# Editing a minibinder against a Klebsiella oxytoca acyl-CoA dehydrogenase family protein

Target sequence: MKHPATDEWARRLAEIRHLMAEQAASLDASGDFPRDNIDRLRQRGFLSLAVPLQYGGAGADLPRLQQAIAAIAWGEPATALIVCMQYLHHLRLAENENWSEPLRQRVFHDAVERGGLINSLRVEPELGSPARGGLPQTVATRRAPGW

Starting 94-residue minibinder: MEELEELFDMAFDALDNSSPEALERAADEMLEIAERMIRETRNDPERRKERALAVSLLALFQMAYLMKEQNKDDDDDDETFKKMVREIKKELLS

The two are predicted to dock like this:
Amino acid sequence: MKHPATDEWARRLAEIRHLMAEQAASLDASGDFPRDNIDRLRQRGFLSLAVPLQYGGAGADLPRLQQAIAAIAWGEPATALIVCMQYLHHLRLAENENWSEPLRQRVFHDAVERGGLINSLRVEPELGSPARGGLPQTVATRRAPGW
Amino acid sequence: MEELEELFDMAFDALDNSSPEALERAADEMLEIAERMIRETRNDPERRKERALAVSLLALFQMAYLMKEQNKDDDDDDETFKKMVREIKKELLS
Repeated sequence: MKHPATDEWARRLAEIRHLMAEQAASLDASGDFPRDNIDRLRQRGFLSLAVPLQYGGAGADLPRLQQAIAAIAWGEPATALIVCMQYLHHLRLAENENWSEPLRQRVFHDAVERGGLINSLRVEPELGSPARGGLPQTVATRRAPGW
Repeated sequence: MEELEELFDMAFDALDNSSPEALERAADEMLEIAERMIRETRNDPERRKERALAVSLLALFQMAYLMKEQNKDDDDDDETFKKMVREIKKELLS
């Protein structure tokens, strides 16, 4: 049974809002991938919130995931979009019958221990809408040369 | 904000439909709009709230789709998602 740590969670959200906002002007000017923001979220466990408890994640419920995304988006929306897709990838992988358990464990282990990110080029066919570029799902399962 | 308010209306209509397919289609459209809004308004601090709302609504909608796909259809879930959409608007506009 989860104890509601309301003060701590609210404090973590307020911190995230502040940290994400610190980088917003610089990122708006450059358009670069938000590496510093992602690193700060990784350090605070925000990248693996949706990973189930059995794999070492936080097992966060929908209200918590939405609050995290809103806090990130308030500060820096491009980072929030990336993190939103990560949460969706984790939620789909937890329930996807097509994944073997060893593969699922490897993906979640990487996310929890190293803050690894999933993108459609690495785990394409099991993720639903991992990257909507207009490509058929079958084509999305193949990587560039050297796959 | 006008385009964003239309997105909230679309989200409510899709939640009323309750089918995972309708939610997935709406989520795909919202992702495209959110990516476009972020790209086109990246250097405009006055539109930070719009970008935040678009991404937050997209996230909720994607998760609502996933919950419907994994669970049996349940009318209580639709009311819960609609309540959360309203909460997103309050949090980001406050």

The site on this acyl-CoA dehydrogenase family protein is helical and mostly hydrophobic. Target L62, L65, I69, A73, W74, P77, L81 and L88 form a nonpolar surface, with polar groups supplied by D28, Q66, R92 and E95. The binder lays its third helix along this surface, flanked by helices 2 and 4.

Nothing here has been assayed: the structures and all effects on binding are a model's predictions. Each mutant is compared with the baseline, the best design so far, and edits always refer to binder residues.

## 1. I88V

I88V, in helix 4, is predicted to be neutral. Valine is one carbon smaller but still rests against target Q66. Binder M84 loses its contact with target L62 at no apparent cost, and the baseline stays.

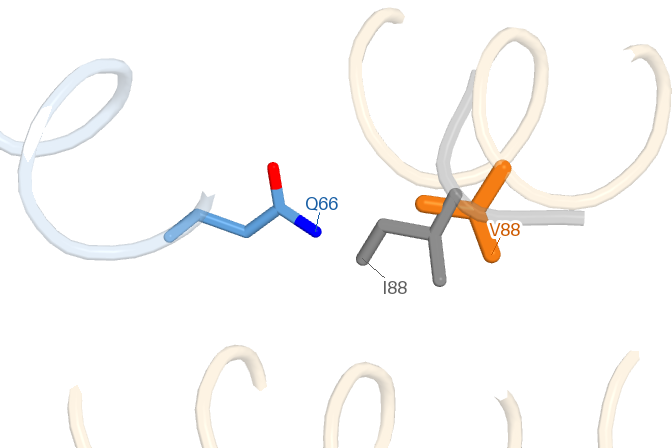
I88V beside target Q66, with the old side chain in gray, the new one in orange and target residues in blue. Each close-up shows one of several predicted models, with close polar atoms joined by dashes; the text goes by what most predictions agree on, which may be fewer bonds.

## 2. A52I and M67A

The mutant with A52I and M67A, both in helix 3, is predicted to bind far worse. Binder A52 sits against target A73 and W74, while M67 has no consistent target contact. The mutant cannot be placed reliably on the target, so there are no new contacts to tell which edit is responsible.

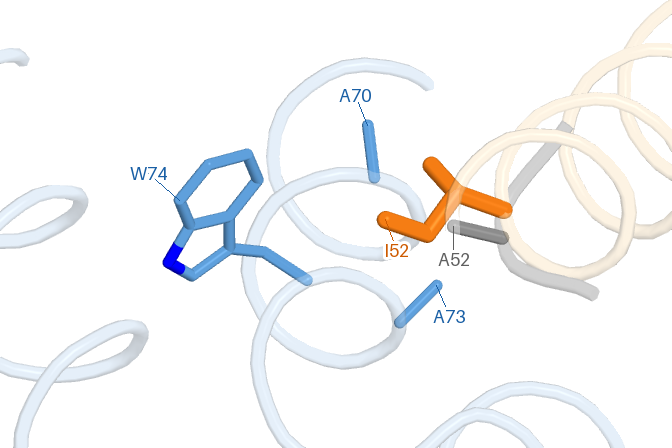
A52I with target A70, A73 and W74.

## 3. Q62M and L92I

Pairing Q62M in helix 3 with L92I in helix 4 is predicted to be deleterious. Methionine meets target L88 as glutamine does, and the new isoleucine only grazes target W74. Binder F81 and M84 both lose target L62, which may reflect a shift of helix 4 caused by either edit.

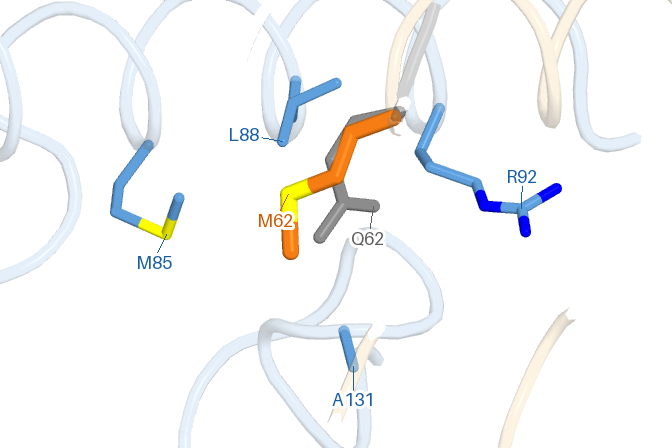
Q62M with target M85, L88, R92 and A131.

## 4. Q70E

Q70E, near the end of helix 3, is predicted to bind worse. Both side chains lie against target E95, but glutamate brings a negative charge next to another. Since the shape hardly changes, repulsion is the likely cause.

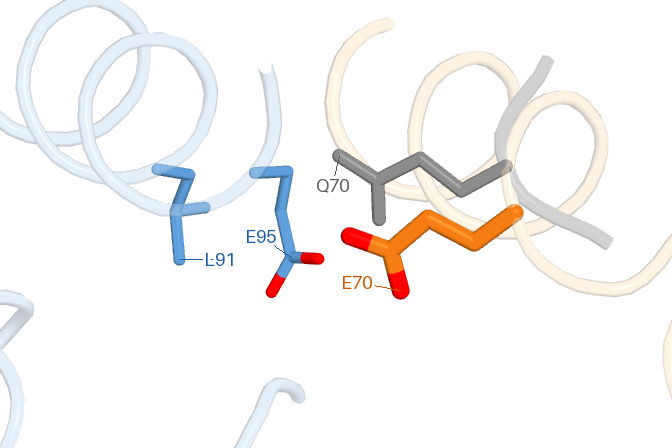
Q70E with target L91 and E95.

## 5. K49H and L60A

Together, the helix 3 edits K49H and L60A are predicted to be neutral and are not kept. Histidine preserves lysine's contact with target W74. Position 60, previously without a stable contact, gains a backbone hydrogen bond to target Q66, while binder M84 loses target L62 and P63. These changes may offset each other.

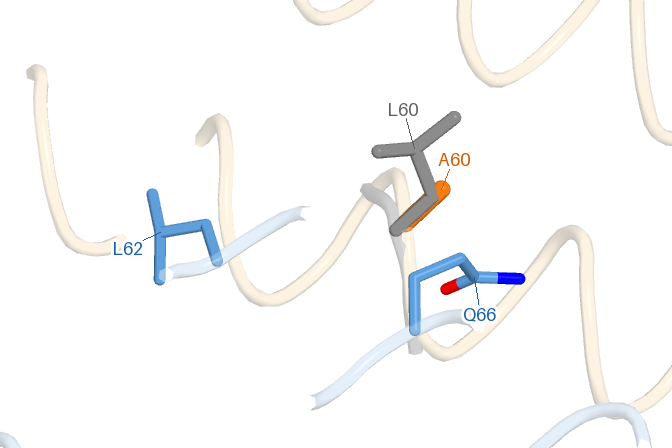
L60A with target L62 and Q66.

## 6. M63I

Predicted binding is essentially unchanged by M63I in helix 3. Isoleucine touches the same target leucines as methionine, L62, L65 and L88, so this patch seems to accept either hydrophobic shape. Binder L66 also reaches target L88, and binder Q70 hydrogen-bonds to the backbone of target L91, without a net gain.

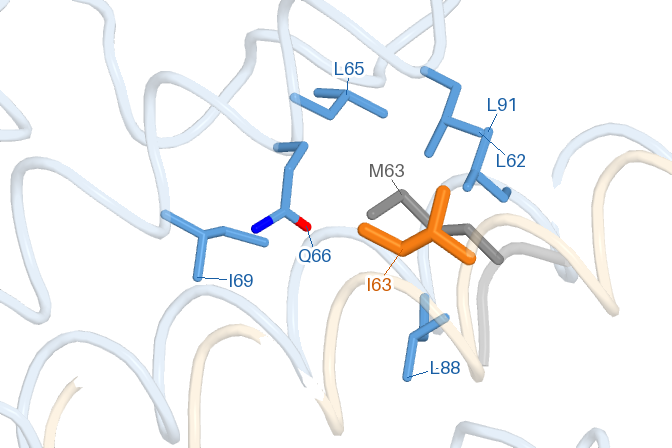
M63I among target L62, L65, Q66, I69, L88 and L91.

## 7. K49L

K49L is predicted to be deleterious. Lysine lies against target W74, but the leucine mutant has no dependable modelled position. Since histidine is tolerated alongside L60A, this spot may prefer a polar side chain that can also contact an aromatic ring.

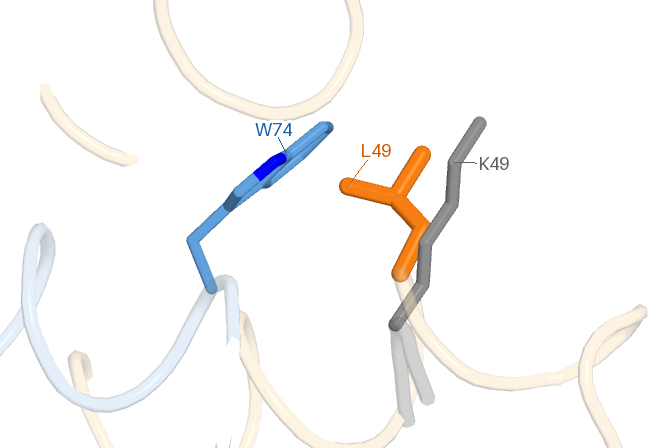
K49L beside target W74.

## 8. A52I and L92N

With A52I and L92N, the design is predicted to bind worse. Isoleucine keeps alanine's contacts with target A73 and W74, and binder position 92 stays off the interface. Binder A59 loses target C84, and binder M84 loses target L62 and P63. Asparagine, a poor helix former, might unsettle helix 4, though this pair cannot establish that.

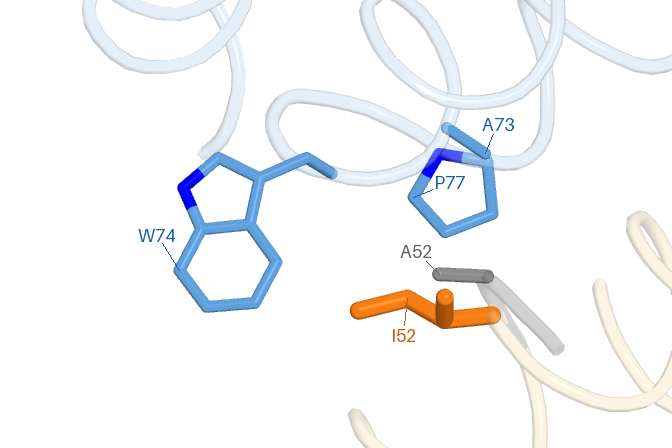
A52I with target A73, W74 and P77.

## 9. S56E

S56E, in the middle of helix 3, is predicted to be beneficial and enters the baseline. Serine only brushes target Q66, A70 and A73. The glutamate residue settles against A70 and makes a backbone hydrogen bond to Q66. Its longer reach and greater helix propensity plausibly outweigh the contacts lost elsewhere, with target C84 and L62.

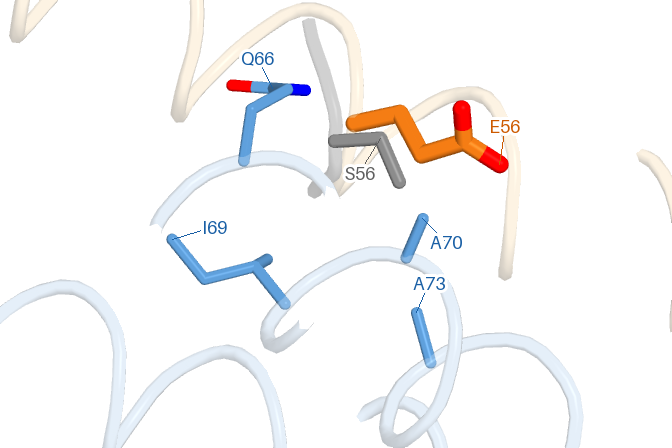
S56E with target Q66, I69, A70 and A73.

## 10. A52I

Alone on the new baseline, A52I is predicted to be neutral, so alanine stays. Either side chain contacts target A73 and W74. This casts suspicion on M67A and L92N in the earlier pairs, although those mutants lack S56E.

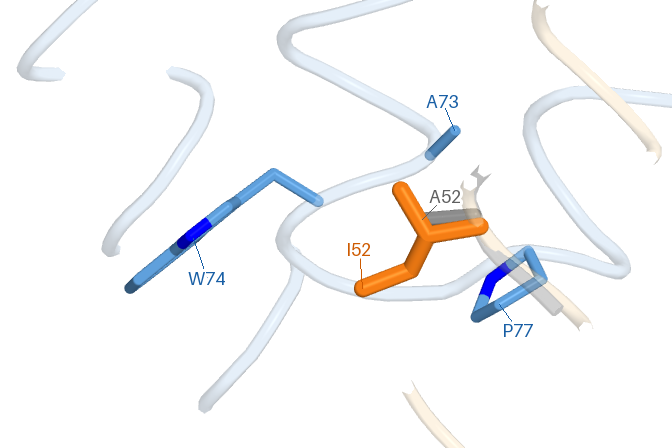
A52I beside target A73, W74 and P77.

## 11. E69K

E69K, late in helix 3, is predicted to be strongly deleterious. Glutamate forms a salt bridge with target R92, whereas lysine finds no lasting partner. Reversing the charge removes that attraction, which probably explains the large drop.

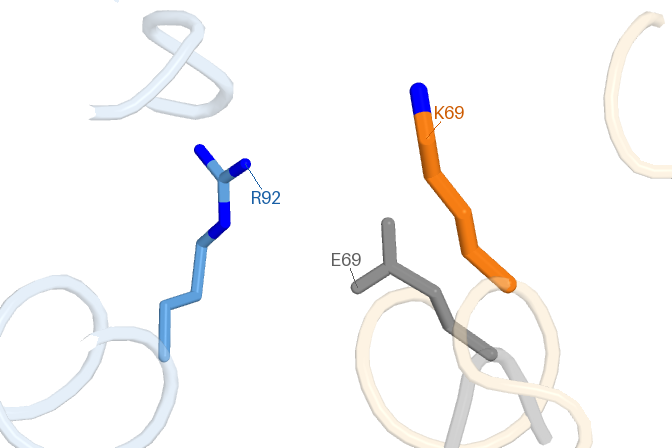
E69K beside target R92.

## 12. R42G and E56H

Combining the loop edit R42G with E56H is predicted to be deleterious. Arginine lies against target D28 and hydrogen-bonds to its backbone, while glycine scarcely reaches it. Histidine retains the contact with target A70, but the backbone hydrogen bond to target Q66 disappears. Either loss could matter.

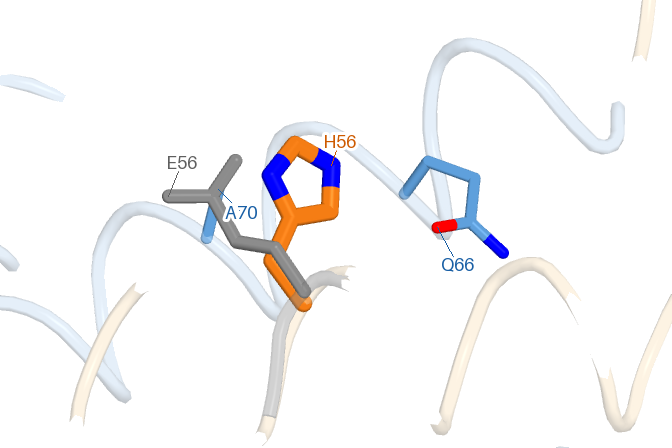
E56H with target Q66 and A70.

## 13. V55A and L66R

The helix 3 mutant with V55A and L66R is predicted to bind far worse. Valine fits against target A73, P77 and A80, which alanine only skims. Arginine keeps leucine's contacts with target L91 and R92, adding a hydrogen bond to the L91 backbone and a salt bridge with target E95, but it puts positive charge near R92. Lost packing, repulsion or both may outweigh the new bonds.

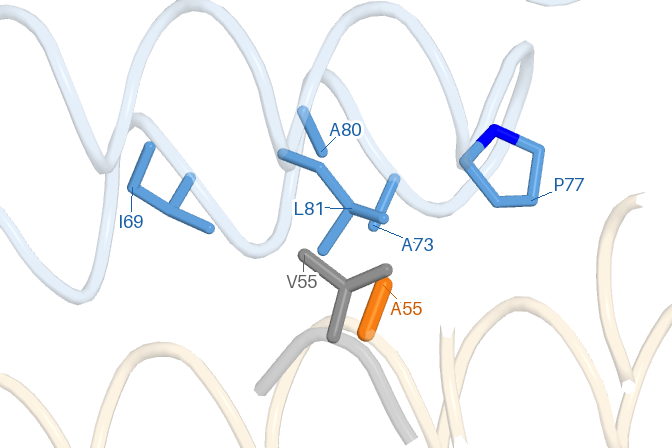
V55A among target I69, A73, P77, A80 and L81.

## 14. R42S

R42S is predicted to be neutral, leaving the baseline as it is. Serine gives up the hydrogen bond and most of the contact with target D28, but binder R51 forms a salt bridge with that aspartate and may compensate.

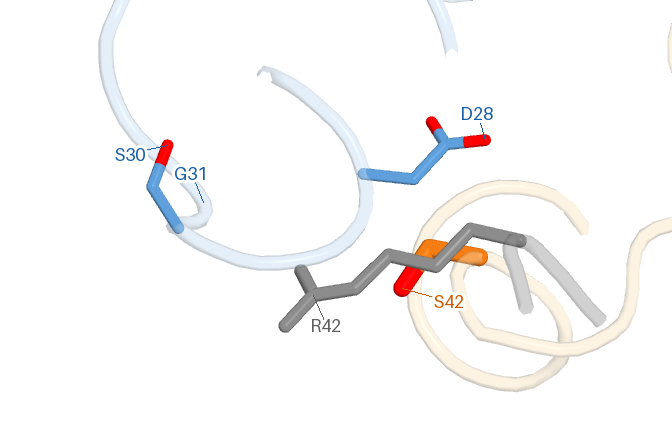
R42S with target D28, S30 and G31.

## 15. R51W and M67F

Placing two aromatics in helix 3, R51W and M67F, is predicted to be deleterious. Each keeps its predecessor's partner in this baseline, target P77 and L62 respectively. Helix 4 gains contacts, but binder V55 loses target P77, and binder I38 replaces E35 against target L81. The bulkier rings may disturb the fit, though their effects cannot be separated.

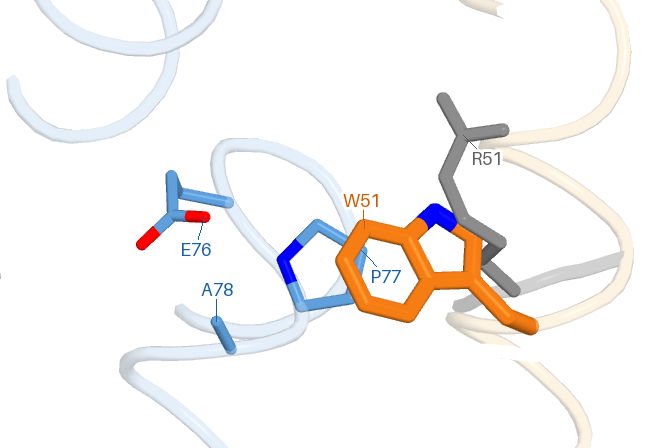
R51W with target E76, P77 and A78.

## 16. R42N

The R42N mutant is predicted to bind worse. Like arginine, asparagine touches target D28 and hydrogen-bonds to its backbone, and binder R51 gains the salt bridge seen with serine. The contacts do not explain why asparagine fares worse than either.

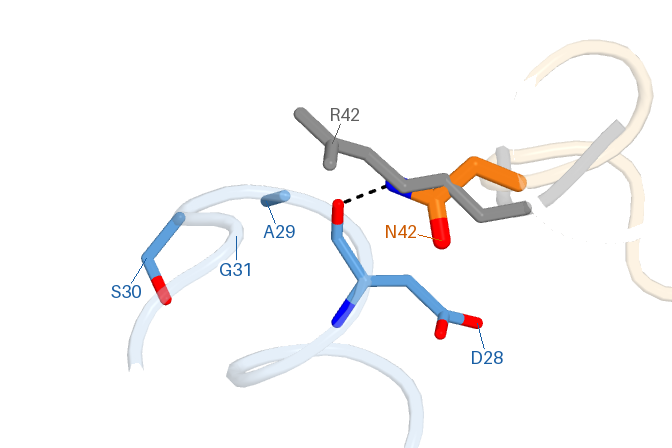
R42N with target D28, A29, S30 and G31.

## 17. A52L and L66Q

A52L with L66Q is predicted to be strongly deleterious. In the baseline, alanine meets target A73 and W74, and leucine meets target L91 and R92. The mutant's placement is too uncertain to read contacts from. Leucine might fit position 52 less well than isoleucine does, or position 66 might need a hydrophobic side chain.

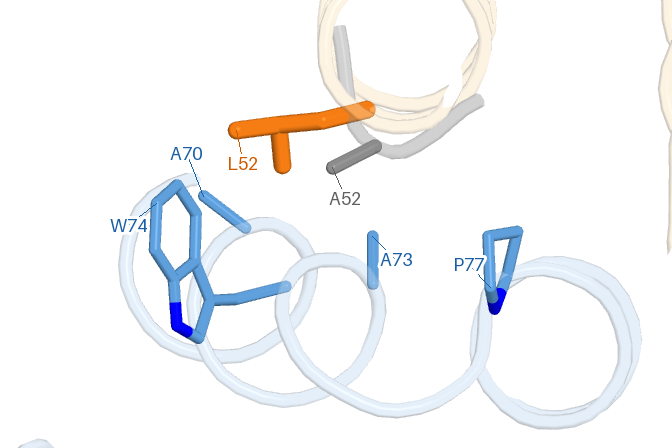
A52L with target A70, A73, W74 and P77.

## 18. L58Y and Q62E

With L58Y and Q62E in helix 3, the design is predicted to bind better, and both edits are kept. Tyrosine rests on target L81, which leucine hardly reaches, while glutamate keeps glutamine's contact with target L88. Binder V55 gains target L81 as binder E35 loses it, and binder L60 picks up target Q66. Better coverage of L81 is a plausible reason, but neither edit is tested alone.

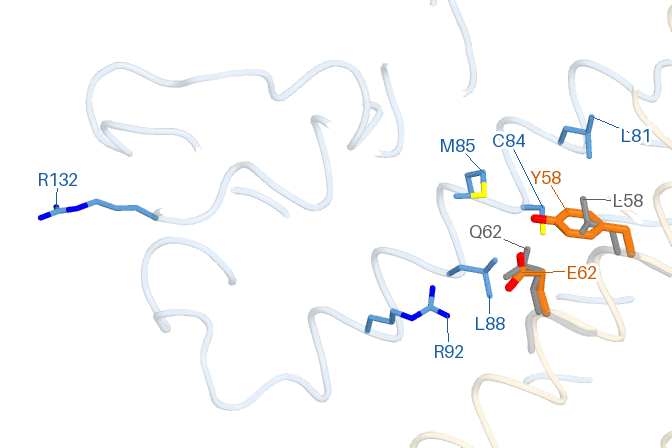
Q62E and L58Y with target L81, C84, M85, L88, R92 and R132.

## What the predictions favor

The best design carries S56E, L58Y and Q62E. It is predicted to bind far better than the start, with a confidently modelled interface.

Final sequence: MEELEELFDMAFDALDNSSPEALERAADEMLEIAERMIRETRNDPERRKERALAVELYALFEMAYLMKEQNKDDDDDDETFKKMVREIKKELLS

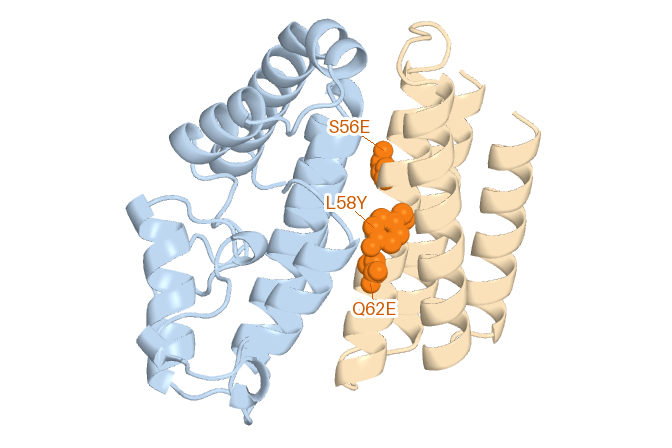
The whole final complex, with the target in pale blue, the binder in pale orange and side chains that differ from the start as orange spheres.

The predictions favor a helix with a nonpolar face along the target's hydrophobic surface. Binder V55 covers target A73, P77, A80 and L81, and binder A59 meets target I69. Methionine or isoleucine at binder position 63 covers target L62 and L65, and binder L66 lies on target L91. Glutamate is favored at binder position 56, against target Q66 and A70, as is the binder pair Y58 and E62, over target L81 and L88.

At the edges, the predictions favor matching charges: binder E69 pairs with target R92, and binder K72 with target E95. Against target W74, lysine or possibly histidine suits binder position 49.

The single edits to avoid are lysine at binder position 69, glutamate at 70, leucine at 49 and asparagine at 42. With less certainty, because the edits come in pairs, the predictions also argue against shrinking binder V55 or M67, making binder L66 polar or charged, and placing large aromatics at both 51 and 67.